Designing a minibinder for a YrdC-like domain

The target is a YrdC-like domain-containing protein from Bdellovibrionota, possibly a single domain of the full protein. The site combines strands and neighboring loops, with hydrophobic side chains lying among charged ones.

Target sequence: MIEYVVAQSPDDRVLKKASETLKDGGLVCYPTDTNWIIVCDPFNKKGLEKLYRVKNEGPLKHYSLICDTISHAGEVAYIHDSAFKMIRKKVPGHYTFIFEAKKKITRAVQANKSDKEVGVRFCPDSITQNLIEIHGDVLLSTNITADLLGLELGETFYSYQIEETFRGPLDMIIDPGEYEFVGESTIVDLSVEGEVEVIREGAGPWP

Starting minibinder, 70 residues long: MSKLEEFKEELLRIVDSQDSLTEAAKKRGKERIREAFENTPGLESLTNEEILEVLAEEGQAKYLPPKDYN

Predicted complex (target, then binder):
């Protein structure tokens, strides 16, 4: 089901419905700053199993957590003091930070032994900001690429194509209409204390 | 060249081919993959998928596709 919103001020009724869907083990799809994503509540086993079935990728797949604050991210990932100091003024922002995952999240997402590392995003778009505030806990996300829809990589796609492809597993799609992405996030590996590795230079300036 | 060596060389080429990675990440990723192949006993008895699982457990997934940290 497609629910339409205004990107900059999404209707709270739609976002409350999305949060209820997530808590019931459903999948919600919407566009962030960087791409269309599918999210679940990682602490609902039904939703987690549905998310893993959407993309049948091998052992290299790392899902990203969407968090509202560094403090809340610290409940699911190890964030060393040096990492906190580097990122505190950059969140929210167009970044994916790689941290070592805590047992709370690895036990929840036990689909892959490689889950020792987790990507964490503090997405700055209004849909994410308002949704995660209403939901009140982290979300587990995976992106949608054009090839999953039977399109060429890099080809622009729309919510009706997502709905057609994922009609069975998706419970809700939030569509802001005409929308521009900033591009890929900047990926910074902060999983080792005192070390910084820039994996990808994207839309987030670094340093 | 053994099948194991062929797979290693393929992974190194894949790291190099990723335009999204920084040059420093390509260099470090290749170094870590080479070290994993040199220092991990028993890889020759594993399938390519099992080898990828070992690499992922050692933190190398970030250098290889699919690397879906949106």

The target's strands present I98, I187 and I199 alongside acidic E117, D189 and E197, while a loop presents P59, L60, K61 and H62. All structures here are computed rather than measured, as is every verdict on whether a change helps, harms or maintains binding. Each variant makes replacements in the template, the best binder so far, and succeeds it only by ranking higher.

What do D68F and N70I do in the binder's tail? D68 forms salt bridges with target K55 and K61 and hydrogen bonds with T142 and N143, while N70 touches target N143 and S185. The variant ranks about level, so the template stays. F68 rests on target L60, and I70 has no lasting partner. A new hydrophobic contact may offset the lost polar ones.

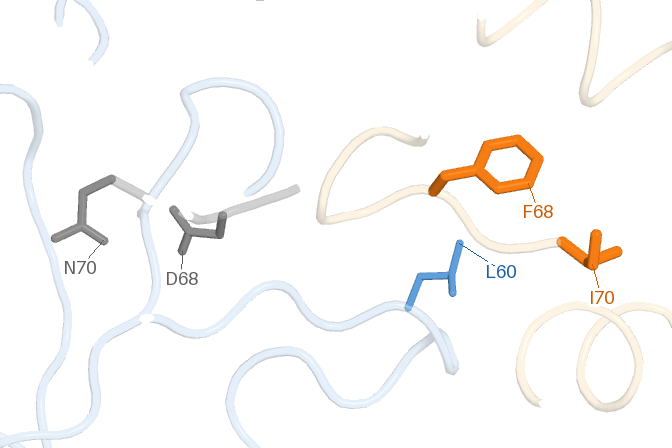
D68F and N70I near target L60, with the old binder overlaid on the new pose, old side chains in gray, new ones in orange and target residues in blue. Dashes in these pictures mark polar contacts in a single prediction; a bond that most other predictions lack is treated as absent in the text.

How does Y63K fare in the binder's fourth helix? The tyrosine lies against target E197 and I199 and hydrogen-bonds to E197. The predicted loss is large. The variant cannot be placed reliably on the target, but the result suggests that a positive charge near E197 cannot stand in for the ring and its hydroxyl.

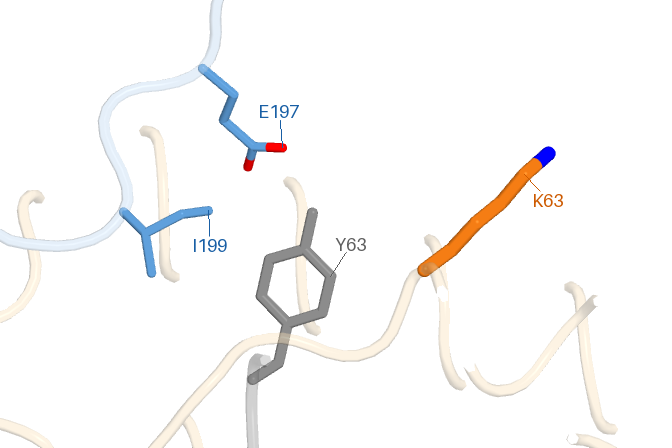
Y63K with target E197 and I199, the variant overlaid on the earlier pose.

What follows from S17E, A24K and A25T together? Binder S17 has no regular partner, A24 grazes target E197, and A25 sits against target I199. This variant comes out behind in the prediction. Its position on the target is uncertain. Threonine might crowd I199, though any of the replacements could be responsible.

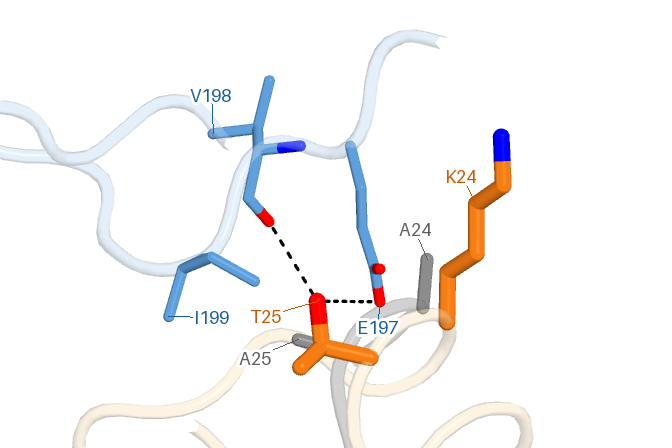
A24K and A25T with target E197, V198 and I199.

What happens with G59H, in a binder loop where glycine only brushes target E117? The calculation disfavors it. No dependable arrangement emerges, so contacts cannot explain why. Glycine allows backbone angles that are difficult for other residues, and the turn between helices may need that freedom.

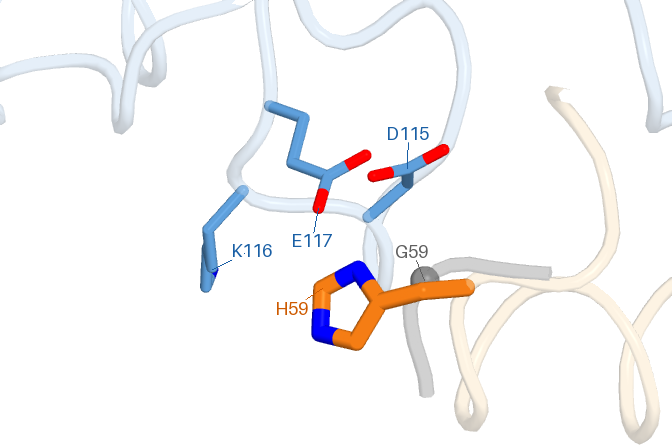
G59H beside target D115, K116 and E117.

How do E53W and A56Y affect the binder's third helix? E53 leans on target P59, and A56 lightly meets target P59, L60 and S114. The variant is predicted to bind worse. Its placement is unresolved, so crowding of the target loop by the large rings is only a possible explanation.

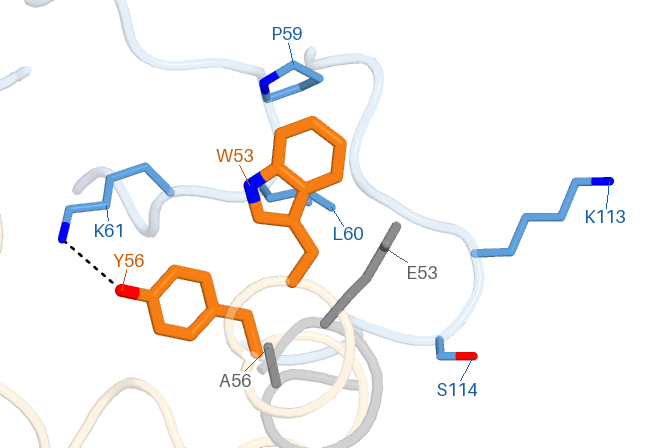
E53W and A56Y with target P59, L60 and S114.

What does K67H do at a tail position with no persistent target contact? It ranks higher and becomes the template. H67 just reaches target N143, and binder N70 gains a contact with target N35. Histidine may help seat the tail, although such light contacts explain little.

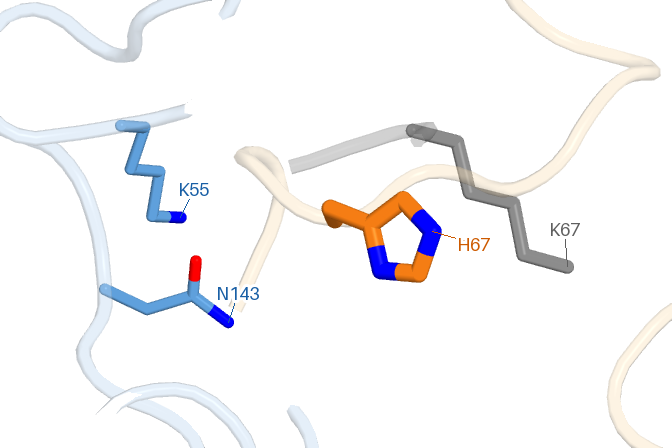
K67H near target K55 and N143, with the old binder overlaid on the new pose.

What about E57S with P66Y? Binder E57 touches target S114, while P66 has no stable partner in this template. The pair brings a predicted gain and is carried forward. S57 still meets S114, Y66 lies on target L60, and binder D68 and N70 gain hydrogen bonds to target N143, though some other contacts lapse. Covering L60 may help, but neither replacement is tested alone.

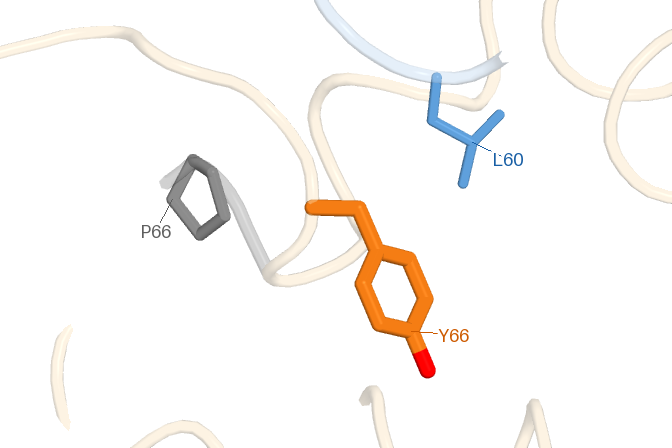
P66Y and target L60, with the old binder overlaid on the new pose.

How does V54K combine with Y66P, which restores the proline? Binder V54 makes no sustained contact, and Y66 rests on target L60. The calculation favors this variant, making it the template. K54 also lacks a partner, and P66 only skims L60, while binder T22 and R28 gain contacts with target R200 and E197, respectively. The benefit may be indirect, and the tyrosine is evidently dispensable here.

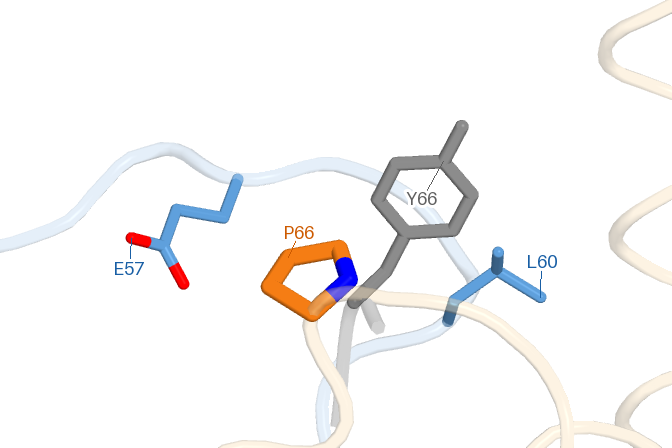
Y66P with target E57 and L60.

What comes of A61L and K62R in the fourth helix? Binder A61 touches target L60. K62 runs along target I98 and I199 and forms salt bridges with E117 and D189. The variant ranks far lower. L61 still touches L60 and R62 keeps the salt bridges, but its contacts with the isoleucines disappear, and binder Y63 loses target E197. Arginine's broad tip may fit less well than lysine, though the larger leucine could also shift the helix.

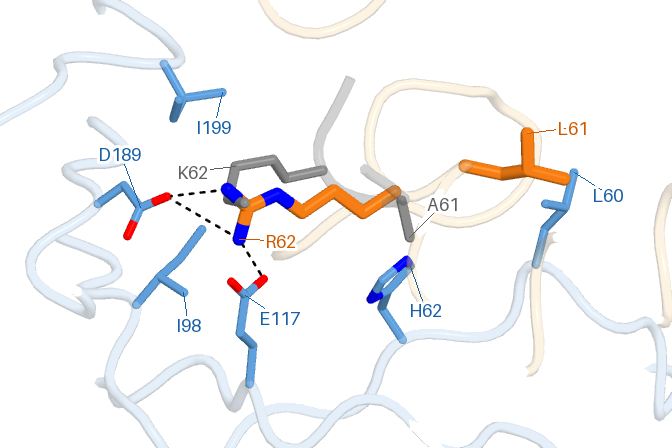
A61L and K62R among target L60, I98, E117, D189 and I199.

And if K62R is paired with Y69Q? Binder K62 has the contacts just described, and Y69 nestles among target H62, T96, I98, G119 and I187. Predicted binding is much worse. R62 retains I98 and the salt bridges but loses I199, while Q69 keeps H62 and T96 but loses I98, G119 and I187. Reduced hydrophobic contact is a likely cause, with each replacement's share unknown.

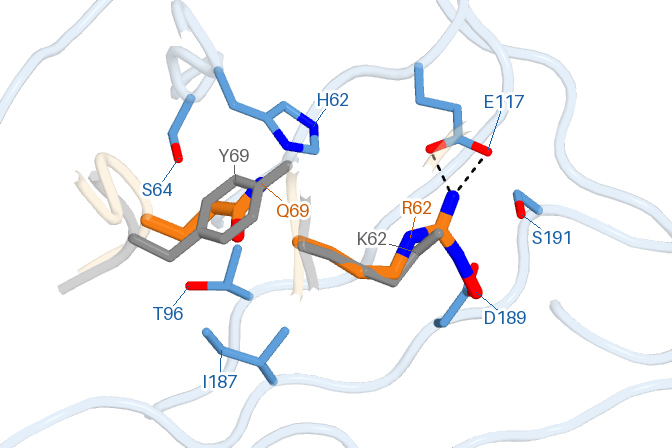
K62R and Y69Q with target H62, T96, E117, I187 and D189.

Where do R28K, E53A and P65A leave the design? Binder R28 rests against target E197, E53 meets target P59, and P65 grazes target L60. The variant comes out ahead in the prediction, and all three are kept. K28 forms a salt bridge with E197, A53 only brushes P59 and target S114, and A65 settles against L60. These gains may outweigh binder D68's lost links to target K55 and T142.

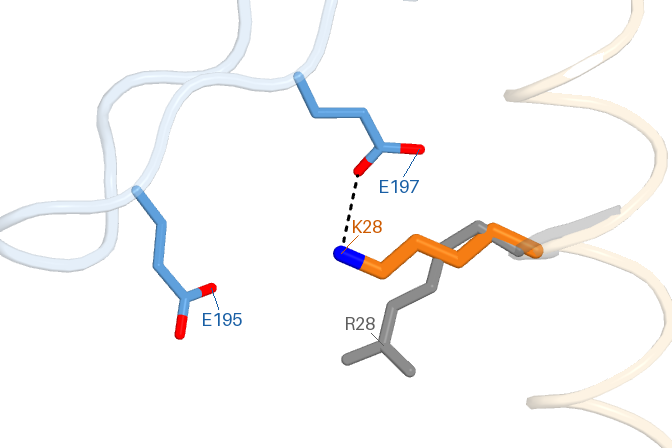
R28K near target E195 and E197.

What is the effect of Y69W and N70G? Binder Y69 occupies its patch around target H62, I98 and I187, while N70 touches target N143 and bonds through its backbone to S185 and R200. The prediction is essentially unchanged, and the template stands. W69 keeps H62, I98 and G119, adds target E117 and V118, and leaves I187. G70 preserves the backbone bonds. Another aromatic ring seems acceptable, and position 70 may work largely through its backbone.

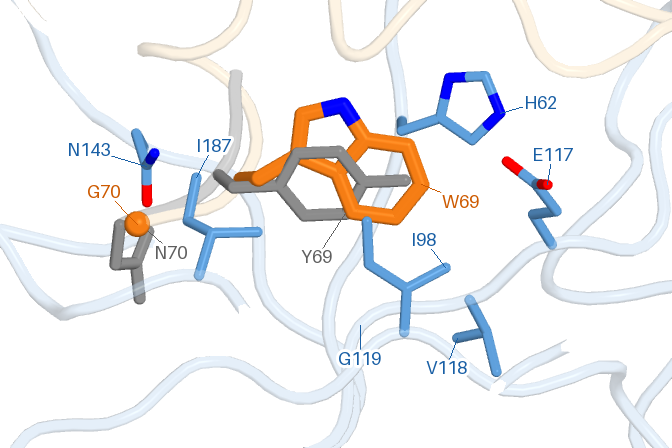
Y69W and N70G with target H62, I98, E117, N143 and I187.

How do L21F, Y63K and L64I perform together? Binder L21 touches target I199, Y63 engages target E197 and I199, and L64 meets target L60. The calculation strongly disfavors them. F21 reaches I199 and target R200, and I64 keeps L60, but K63 finds no steady partner and binder K62 loses target I98. Since Y63K alone also gives a large predicted loss, it is the likeliest cause.

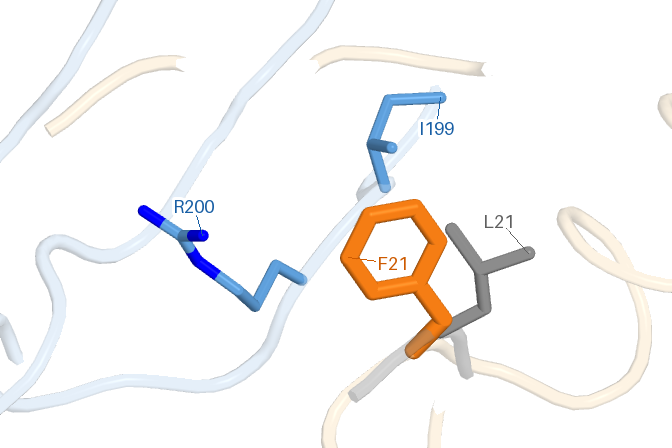
L21F beside target I199 and R200.

What changes with E49D and D68L? Binder E49 is at the edge of contact with target P59, and D68 now hydrogen-bonds to the backbone of target H62. The variant is predicted to bind better and becomes the template. D49 sits against P59 and L68 against target L60 and K61, although binder Y69 loses its hydrogen bond to H62 and its contact with target T96. Leucine may suit the loop's nonpolar surface, including lysine's carbon chain. Still, D49 could contribute, and the earlier variant with F68 only drew level.

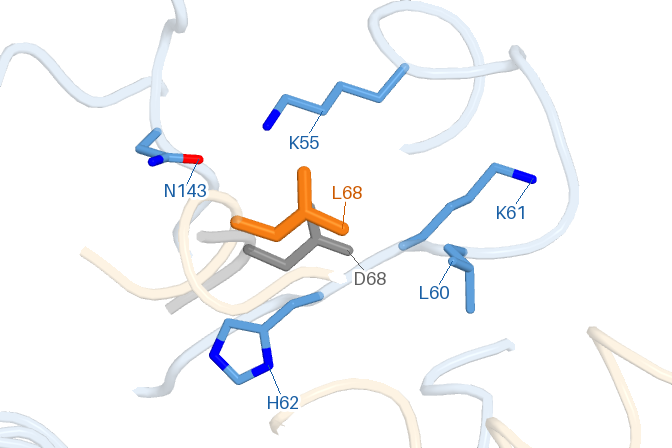
D68L with target K55, L60, K61, H62 and N143.

What results from L11V, K28R and S57A? Binder L11 has no consistent target contact, K28 pairs with target E197, and S57 skims target S114 and K116. The ranking hardly moves, so none is kept. V11 remains unengaged, R28 maintains the salt bridge, and A57 meets target N112 and forms a backbone hydrogen bond with D115. Either positive side chain appears workable at position 28, which cautions against crediting the earlier gain to R28K alone.

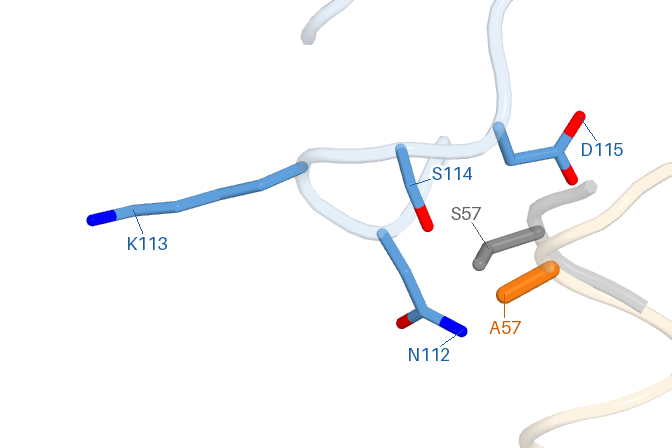
S57A with target N112, K113, S114 and D115.

How does the binder respond to A25K and N70Q? A25 lies on target I199, while N70 touches target N143 and hydrogen-bonds to T34 and S185. The variant falls far behind in the prediction. K25 gains a salt bridge with target E197, and Q70 reaches target I37, R121 and S141. However, binder T22 loses its hydrogen bonds to the backbone of target V198 and I199. The long lysine may push T22 off that strand, consistent with the loss in the variant containing A25T, although neither replacement is isolated.

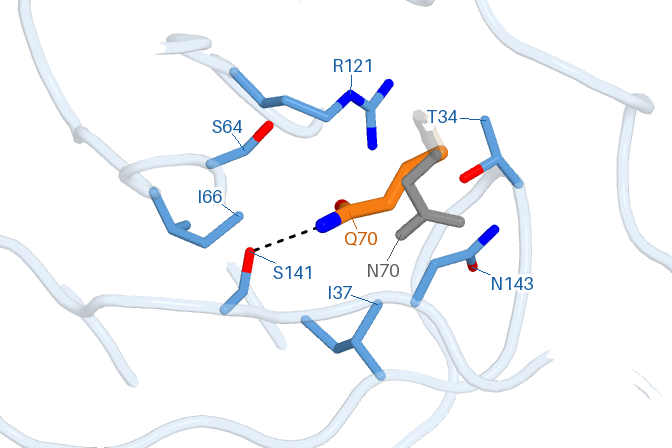
N70Q among target T34, I37, R121, S141 and N143.

The best design overall is the template established by E49D and D68L. It carries R28K, E49D, E53A, V54K, E57S, P65A, K67H and D68L, ranks far above the starting binder, and has a confidently predicted interface.

Final sequence: MSKLEEFKEELLRIVDSQDSLTEAAKKKGKERIREAFENTPGLESLTNDEILAKLASEGQAKYLAPHLYN

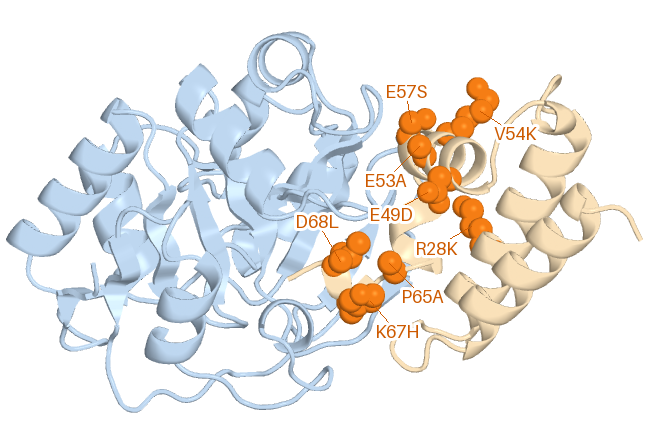
The whole final complex, with the target in pale blue, the binder in pale orange and side chains that differ from the start as orange spheres.

The predictions favor a binder that lies closely along the target strand from E197 to R200. Binder T22 supplies hydrogen bonds to its backbone, a small A25 fits against I199, and lysine or arginine at position 28 pairs with E197. Binder Y63 has the clearest individual support. Beside it, K62 combines hydrophobic contact with salt bridges to target E117 and D189.

In the binder's tail, the calculations favor histidine at 67, an aromatic ring at 69 and preserved backbone bonding at 70. Binder D49, L52 and L68 cover the target loop from P59 to K61. The predictions argue against Y63K and G59H and, less certainly because the replacements came in groups, against K62R, Y69Q and added bulk at binder positions 25, 53, 56 and 61.